User: The target is a BAR domain-containing protein from Macrostomum lignano.

Target sequence: MEAKRKTTVSKAIKRTEEAKLEALKTFNQMIEDGNLAVNEFNLCARQCVEGKTDMQSVESQFLKAQSILLQHTDSMNEAALRFSNGASDLNP

Starting binder: MSEETRERLRALRIAIARPLLDPLGAVRALASSSSPSDPDAEPSPEDRALIEGYRERLRDATEEEVEEVMDEVQEAIRRARRRARLRV

This is the structural model for those sequences.
């Protein structure tokens, strides 16, 4: 009886660890997407300085990068608000 | 290149650099902690000082300095992600 309960608790802990690892993997992928978008923006900005592209192209890449970064930041901020303030700030 | 275009480019670089500080803090916290038992967990004093240092540099940054800060922040994120992976 005690060994089965200890084994069941060990399985629950393992499932929790696997869920944390999966969340970490998803979080890291979101960061990588943001970094790639920033790198594309920086390249485009450098090309604009060198006269190889125009400001319209730079602004397009900026909006793309900003959208990706804000999407990821919003998800993290929303989770933090849920833990910190409960639902009251989200339901004015 | 016109002065208006240069100023616009600097403004856009600053506007992209600030959001990078949030992922940096988050990834460094994950790399240093094995268990998030406190939902209000703050970055370590060292991480807080690093992030504030970048924020301070962005306030006075020239065009070149903003680009340098962006490169440094992205490298710091990469290092922290590698460290977090090794703890997994």
């Amino acid at each position: 009886m005690e060994a089965k309960r200890k084994t069941t608790v060990s399985k629950a802990i393992k499932r929790t660890e696997e869920a944390k690892l999966e969340a970490l993997k998803t979080f890291n992928q979101m960061i990588e997407d943001g970094n790639l978008a920033v790198n594309e923006f920086n390249l485009c900005a450098r090309q604009c300085v060198e006269g190889k592209t125009d400001m319209q192209s730079v602004e397009s890449q900026f909006l793309k990068a900003q959208s990706i970064l804000l999407q990821h930041t919003d998800s993290m901020n929303e989770a933090a608000l849920r833990f910190s303030n409960g639902a009251s700030d989200l339901n004015p | 290149m016109s002065e208006e275009t240069r100023e616009r480019l600097r403004a856009l670089r600053i506007a992209i650099a600030r959001p990078l500080l949030d992922p940096l803090g988050a990834v460094r916290a994950l790399a240093s902690s094995s268990s998030p038992s406190d939902p209000d967990a703050e970055p370590s004093p060292e991480d807080r000082a690093l992030i504030e240092g970048y924020r301070e540099r962005l306030r006075d940054a020239t065009e070149e300095e903003v680009e340098e800060v962006m490169d440094e922040v992205q490298e710091a994120i990469r290092r922290a992600r590698r460290r977090a992976r090794l703890r997994v």

All structures and outcomes here are computed predictions, not measurements.

What happens with the binder substitutions Leu12 to Glu and Gln74 to Ser?

Expert: Predicted affinity falls sharply, and the binder cannot be placed reliably. Leu12 lay against the target's Phe41, Glu59 and Phe62, where another negative charge may be repelled. Gln74 only grazed the target's Asn35, Val38 and Asn39, but either substitution could be responsible.

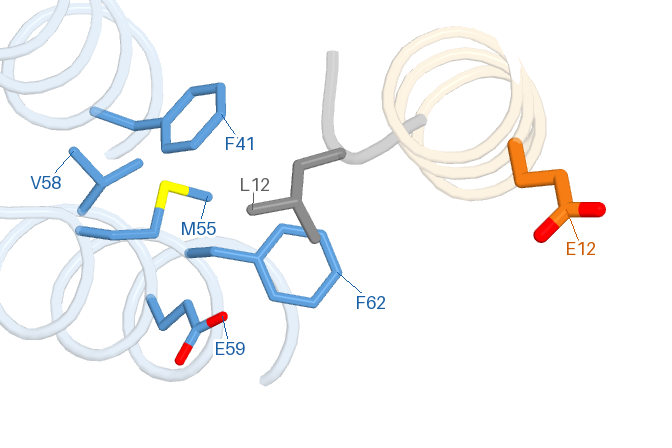
Leu12 to Glu overlaid on the earlier pose near target Phe41, Glu59 and Phe62, with the old side chain gray, the new orange and target residues blue. Only one of the repeated predictions is pictured each time, with dashes for its possible hydrogen bonds; the discussion ignores those that don't recur across predictions.

User: What about Ser35 to Ala, Asp71 to Asn, Gln74 to Phe and Val88 to Thr?

Expert: This is expected to be a weaker binder, with an uncertain pose. Of these positions, only 74 had even light, steady contact, so contacts explain little.

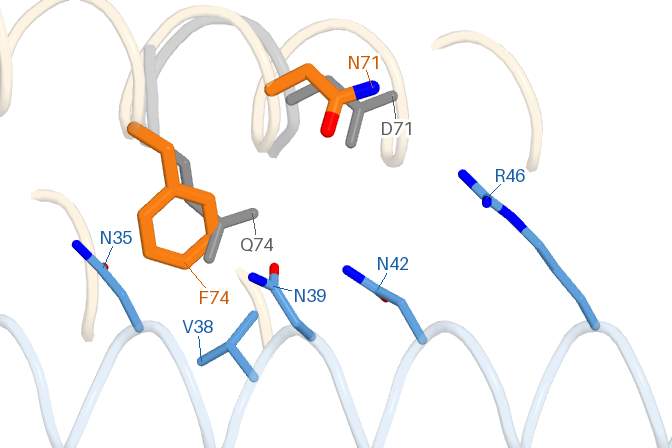
Gln74 to Phe and Asp71 to Asn overlaid on the earlier pose near target Val38, Asn39 and Arg46.

User: And Gln74 to Glu alone?

Expert: Predicted affinity is much lower, and no dependable pose emerges. Glutamate keeps the shape but replaces a hydrogen-bond-donating amide with a charge, which may suit the target's neutral Asn35, Val38 and Asn39 poorly.

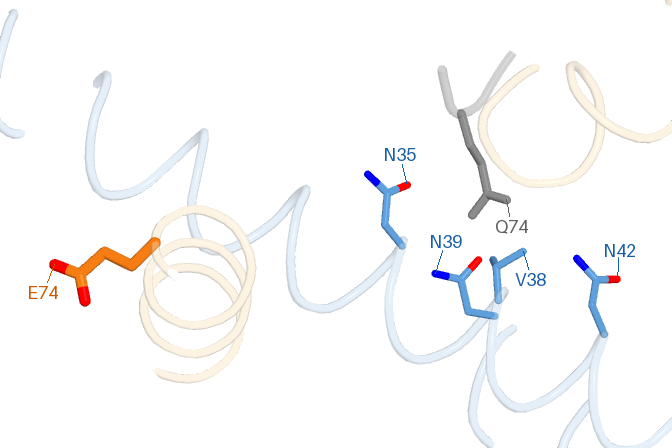
Gln74 to Glu overlaid on the earlier pose near target Asn35, Val38 and Asn39.

User: Next come Leu12 to Ile, Pro19 to Ile, Gln74 to Thr and Arg81 to Lys.

Expert: The variant is far inferior by the score, its placement unresolved. Besides altering positions 12 and 74, it changes Pro19, which met the target's Leu69, and Arg81, which hydrogen-bonded to target Asn28, touched Ile31 and paired with Glu32. No single cause can be isolated.

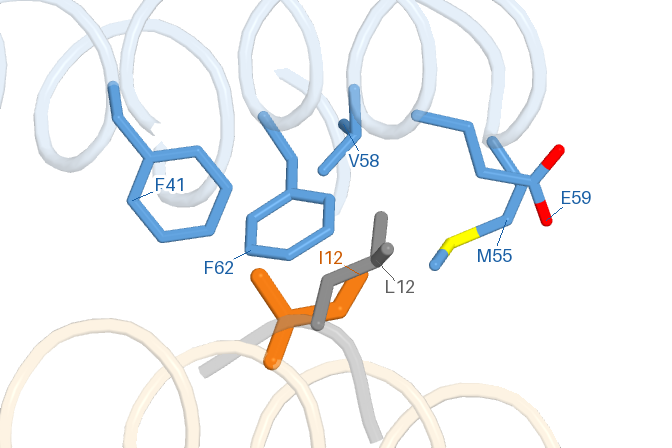
Leu12 to Ile near target Phe41, Glu59 and Phe62.

User: How do Asp71 to Gly and Gln74 to Tyr fare?

Expert: Predicted affinity decreases, again without a reliable pose. Asp71 had no steady contact, but glycine may loosen the binder's third helix, and tyrosine may fit poorly beside the target's Val38.

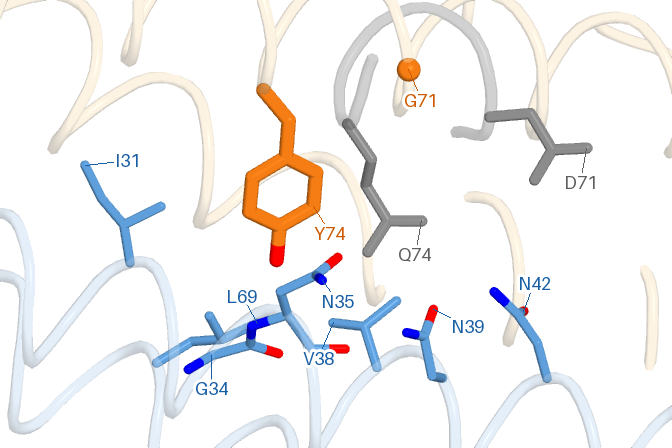
Gln74 to Tyr and Asp71 to Gly near target Asn35, Val38 and Asn39.

User: What about Met70 to Ile with Ala84 to Leu?

Expert: Predicted affinity rises, making this the current lead. Ile70 brushes the target's Val38 and Asn42 as methionine did, while Leu84 rests against target Leu24, which alanine hardly reached. That added hydrophobic contact is a plausible cause, though it is not tested separately.

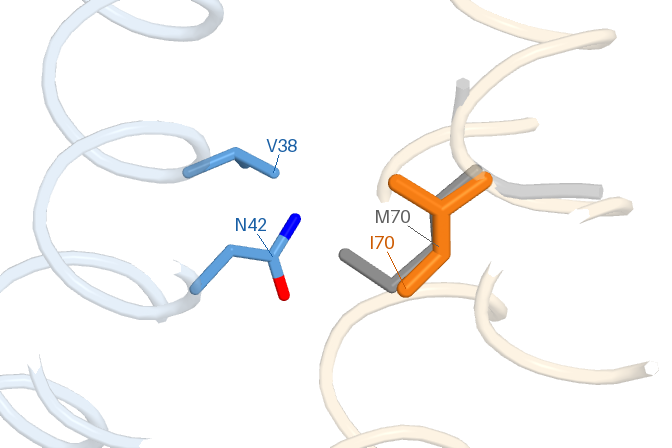
Met70 to Ile near target Val38 and Asn42.

User: On that lead, what does Arg13 to Asn do?

Expert: It is expected to be a much weaker binder, with no trustworthy placement. Arg13 lay along the target's Phe41, and asparagine is probably too short to cover that ring; it also favors helices less.

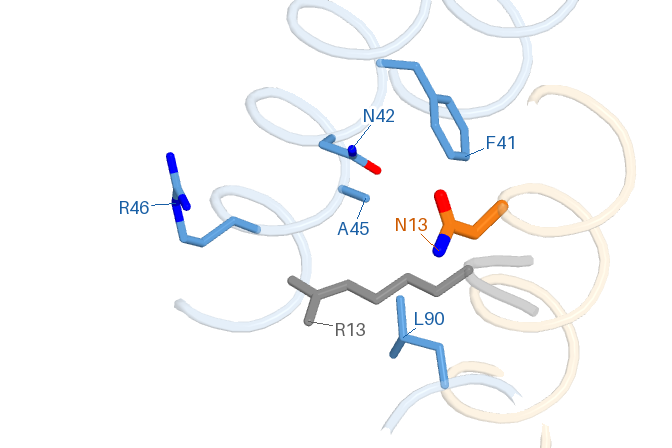
Arg13 to Asn near target Phe41, Asn42 and Ala45.

User: And Glu67 to Lys with Ile70 to Asp?

Expert: Predicted affinity falls steeply, and the pose becomes uncertain. Glu67 formed a salt bridge with the target's Arg46, which lysine would repel, while Asp70 would put a charge near target Val38. Either could hurt.

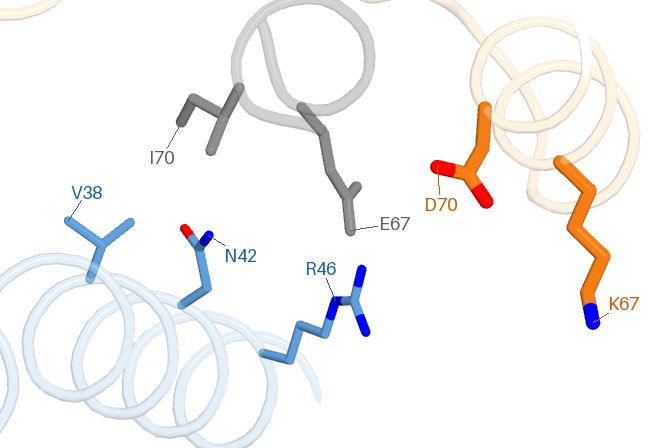
Ile70 to Asp and Glu67 to Lys overlaid on the earlier pose near target Val38, Asn42 and Arg46.

User: What comes of Arg8 to Lys and Leu9 to Thr?

Expert: Predicted affinity is far lower, with no settled pose. Arg8 touched the target's Met55 and paired with Glu59, while Leu9 sat among target Ala45, Met55 and Val58. Lysine keeps the charge, so the smaller, more polar threonine is the likelier, though unproven, cause.

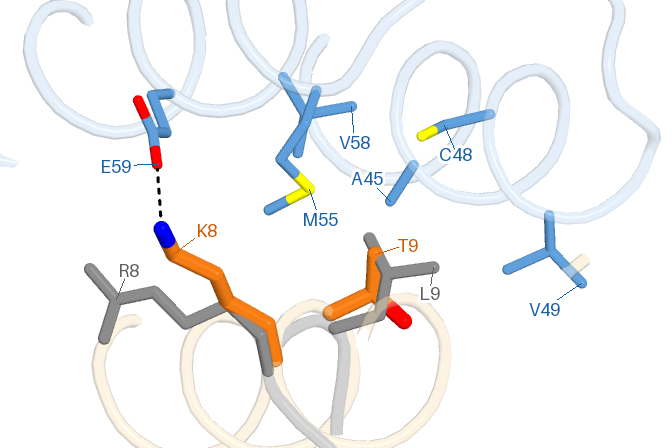
Leu9 to Thr and Arg8 to Lys near target Ala45, Met55 and Glu59.

User: How about Pro23 to Arg?

Expert: Predicted affinity increases, and this becomes the current lead. Proline touched the target's Met76; arginine lies against target Leu69 and hydrogen-bonds to the backbone of Met30. Its reach and polar tip probably help, as may removing a proline from the helix. The binder's Gln74 also settles against target Val38, while its Ala26 loses hold of target Phe27.

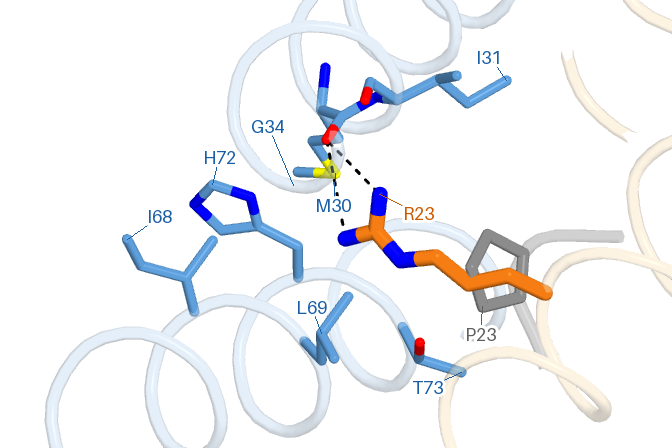
Pro23 to Arg near target Met30, Leu69 and His72.

User: What follows from Leu9 to Tyr and Ser37 to Ile?

Expert: By the score, this is far inferior. Tyr9 keeps the target's Ala45 and adds Val49, and Ile37 newly reaches target Phe83, but the binder's Leu20 loses target Val38. Tyrosine may be too bulky, though the contacts do not explain so large a drop.

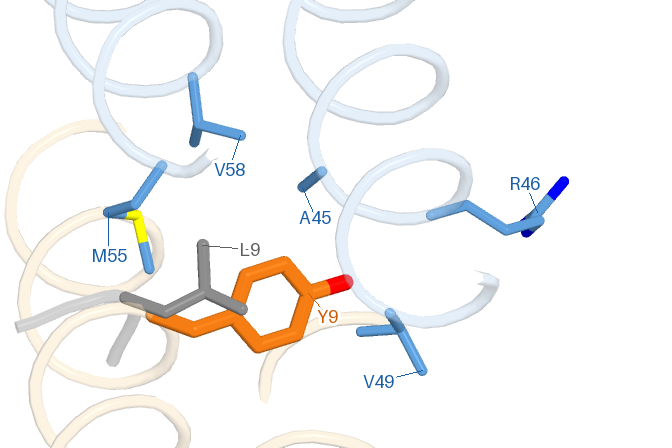
Leu9 to Tyr near target Ala45, Val49 and Met55.

User: And Ser33 to Ala?

Expert: Predicted affinity is essentially unchanged, so the lead stays. This loop serine had no steady contact, and alanine merely grazes the target's Phe83.

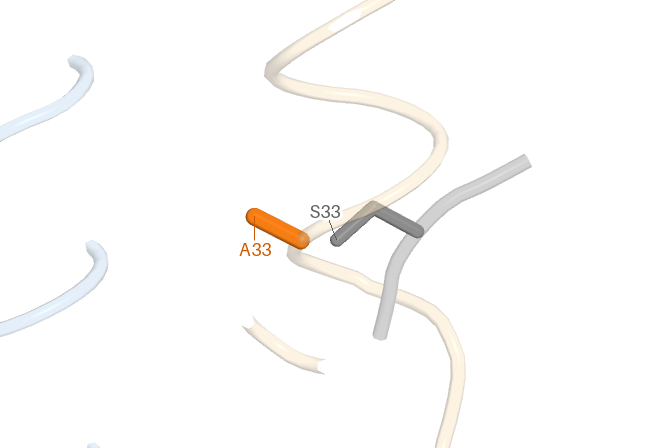
Ser33 to Ala, with no target residue close enough to draw.

User: What about Thr5 to Gln, Leu20 to Trp, Arg81 to Leu and Arg85 to Leu?

Expert: A weaker binder is expected, and the pose shifts. Gln5 keeps the target's Met55, Trp20 trades target Val38 for Ile31, Gly34 and Leu69, and Leu85 gains target Ala23, Leu24 and Phe83. Leu81 meets target Phe27, giving up Ile31 and the Glu32 salt bridge.

The binder's Glu63 now pairs with target Arg46, but its Arg23 loses the backbone hydrogen bond, and its Ile16 and Gln74 leave target Val38. The new contacts apparently fail to repay those losses.

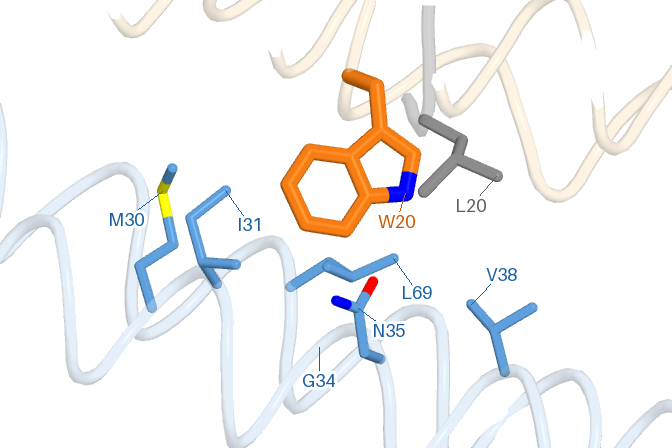
Leu20 to Trp near target Ile31, Gly34, Val38 and Leu69.

User: Next are Ile14 to Glu, Ile16 to Arg, Arg23 to Leu and Leu30 to Ser.

Expert: Predicted affinity decreases greatly, leaving no credible pose. Ile16 nestled among the target's Val38, Phe41, Phe62, Ala65 and Leu69, probably a poor place for a charge. However, Leu23 cannot make arginine's side-chain hydrogen bond, and Ser30 offers target Phe27 less than leucine did, so the cause stays open. Ile14 had no steady contact.

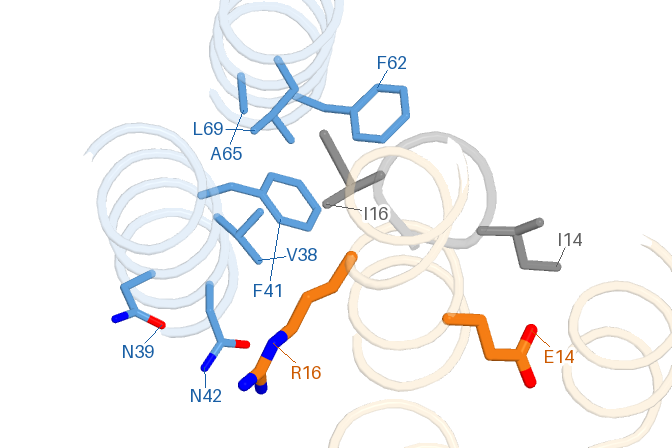
Ile16 to Arg and Ile14 to Glu near target Val38, Phe41, Phe62 and Leu69.

User: What does Leu12 to Lys do?

Expert: Predicted affinity holds about level, and the lead stands. Lysine keeps the target's Phe41, Glu59 and Phe62 and adds Met55. It forms a salt bridge with Glu59 while the binder's Arg8 loses its own, so the effects may cancel.

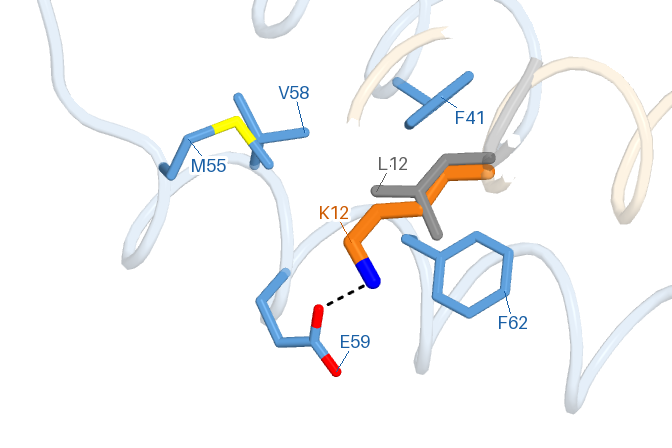
Leu12 to Lys near target Phe41, Met55, Glu59 and Phe62.

User: And Leu30 to Ala?

Expert: It is comparable by the score and is not kept. Alanine still touches the target's Phe27, suggesting that leucine's extra bulk matters little.

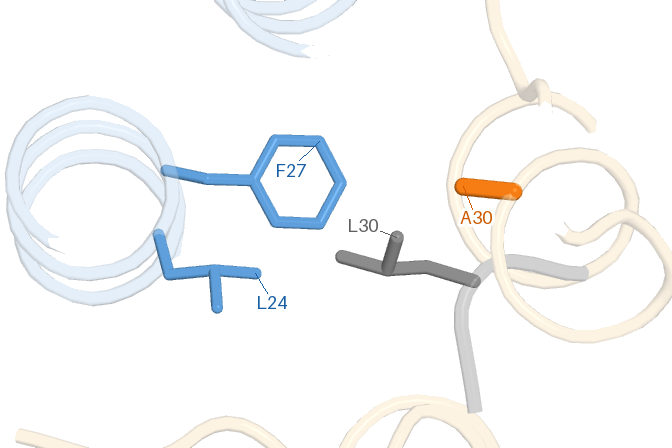
Leu30 to Ala near target Leu24 and Phe27.

User: What about Leu12 to Lys with Ala26 to Ile, Ser37 to Gly and Glu67 to Asp?

Expert: Predicted affinity is higher, giving a new lead. Ala26 only skimmed the target's Phe27, whereas isoleucine sits against it and target Met76 and Asn77. Lys12 again takes over the target's Glu59 from Arg8, Asp67 keeps the bridge to target Arg46, and Gly37 makes no steady contact. The binder's Gln74 gains a hydrogen bond to target Asn42, though its Arg13 nears the like-charged target Arg46.

Since Lys12 alone made little difference, Ile26 is a plausible but unisolated source of the gain.

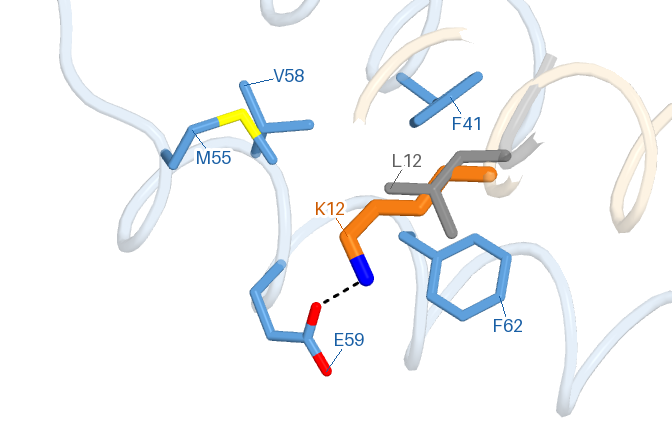
Leu12 to Lys near target Phe41, Met55, Glu59 and Phe62.

User: Which design is best overall, and what does this target want?

Expert: The best is that last lead: MSEETRERLRAKRIAIARPLLDRLGIVRALASSSSPGDPDAEPSPEDRALIEGYRERLRDATEEEVDEVIDEVQEAIRRARRRLRLRV

It carries Leu12 to Lys, Pro23 to Arg, Ala26 to Ile, Ser37 to Gly, Glu67 to Asp, Met70 to Ile and Ala84 to Leu. Its predicted affinity is far higher than the start's, with a confidently modelled interface.

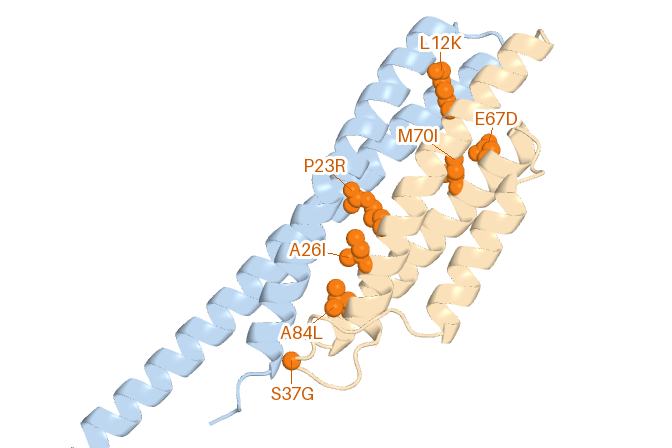
The final complex, with the target pale blue, the binder pale orange and side chains differing from the start as orange spheres.

The predictions favor aliphatic binder side chains on the target's hydrophobic stripe: Leu9 at Ala45 and Met55, Ile16 at Phe41 and Phe62, Ile26 and Val27 at Phe27, and Leu84 at Leu24. Binder position 12 accepts leucine or lysine, and position 30 tolerates alanine.

They also favor well-matched longer or polar binder residues: Arg13 along the target's Phe41, Arg23 reaching its Met30 backbone, Gln74 beside its Asn39 and Asn42, an acid at 67 facing its Arg46, and Arg81 facing its Glu32.

The clearest things to avoid in the binder are asparagine at 13 and glutamate at 74. Combined substitutions also caution, less firmly, against charge at 16 or 70, an acid at 12, lysine at 67, threonine or tyrosine at 9, and extra bulk that shifts the pose.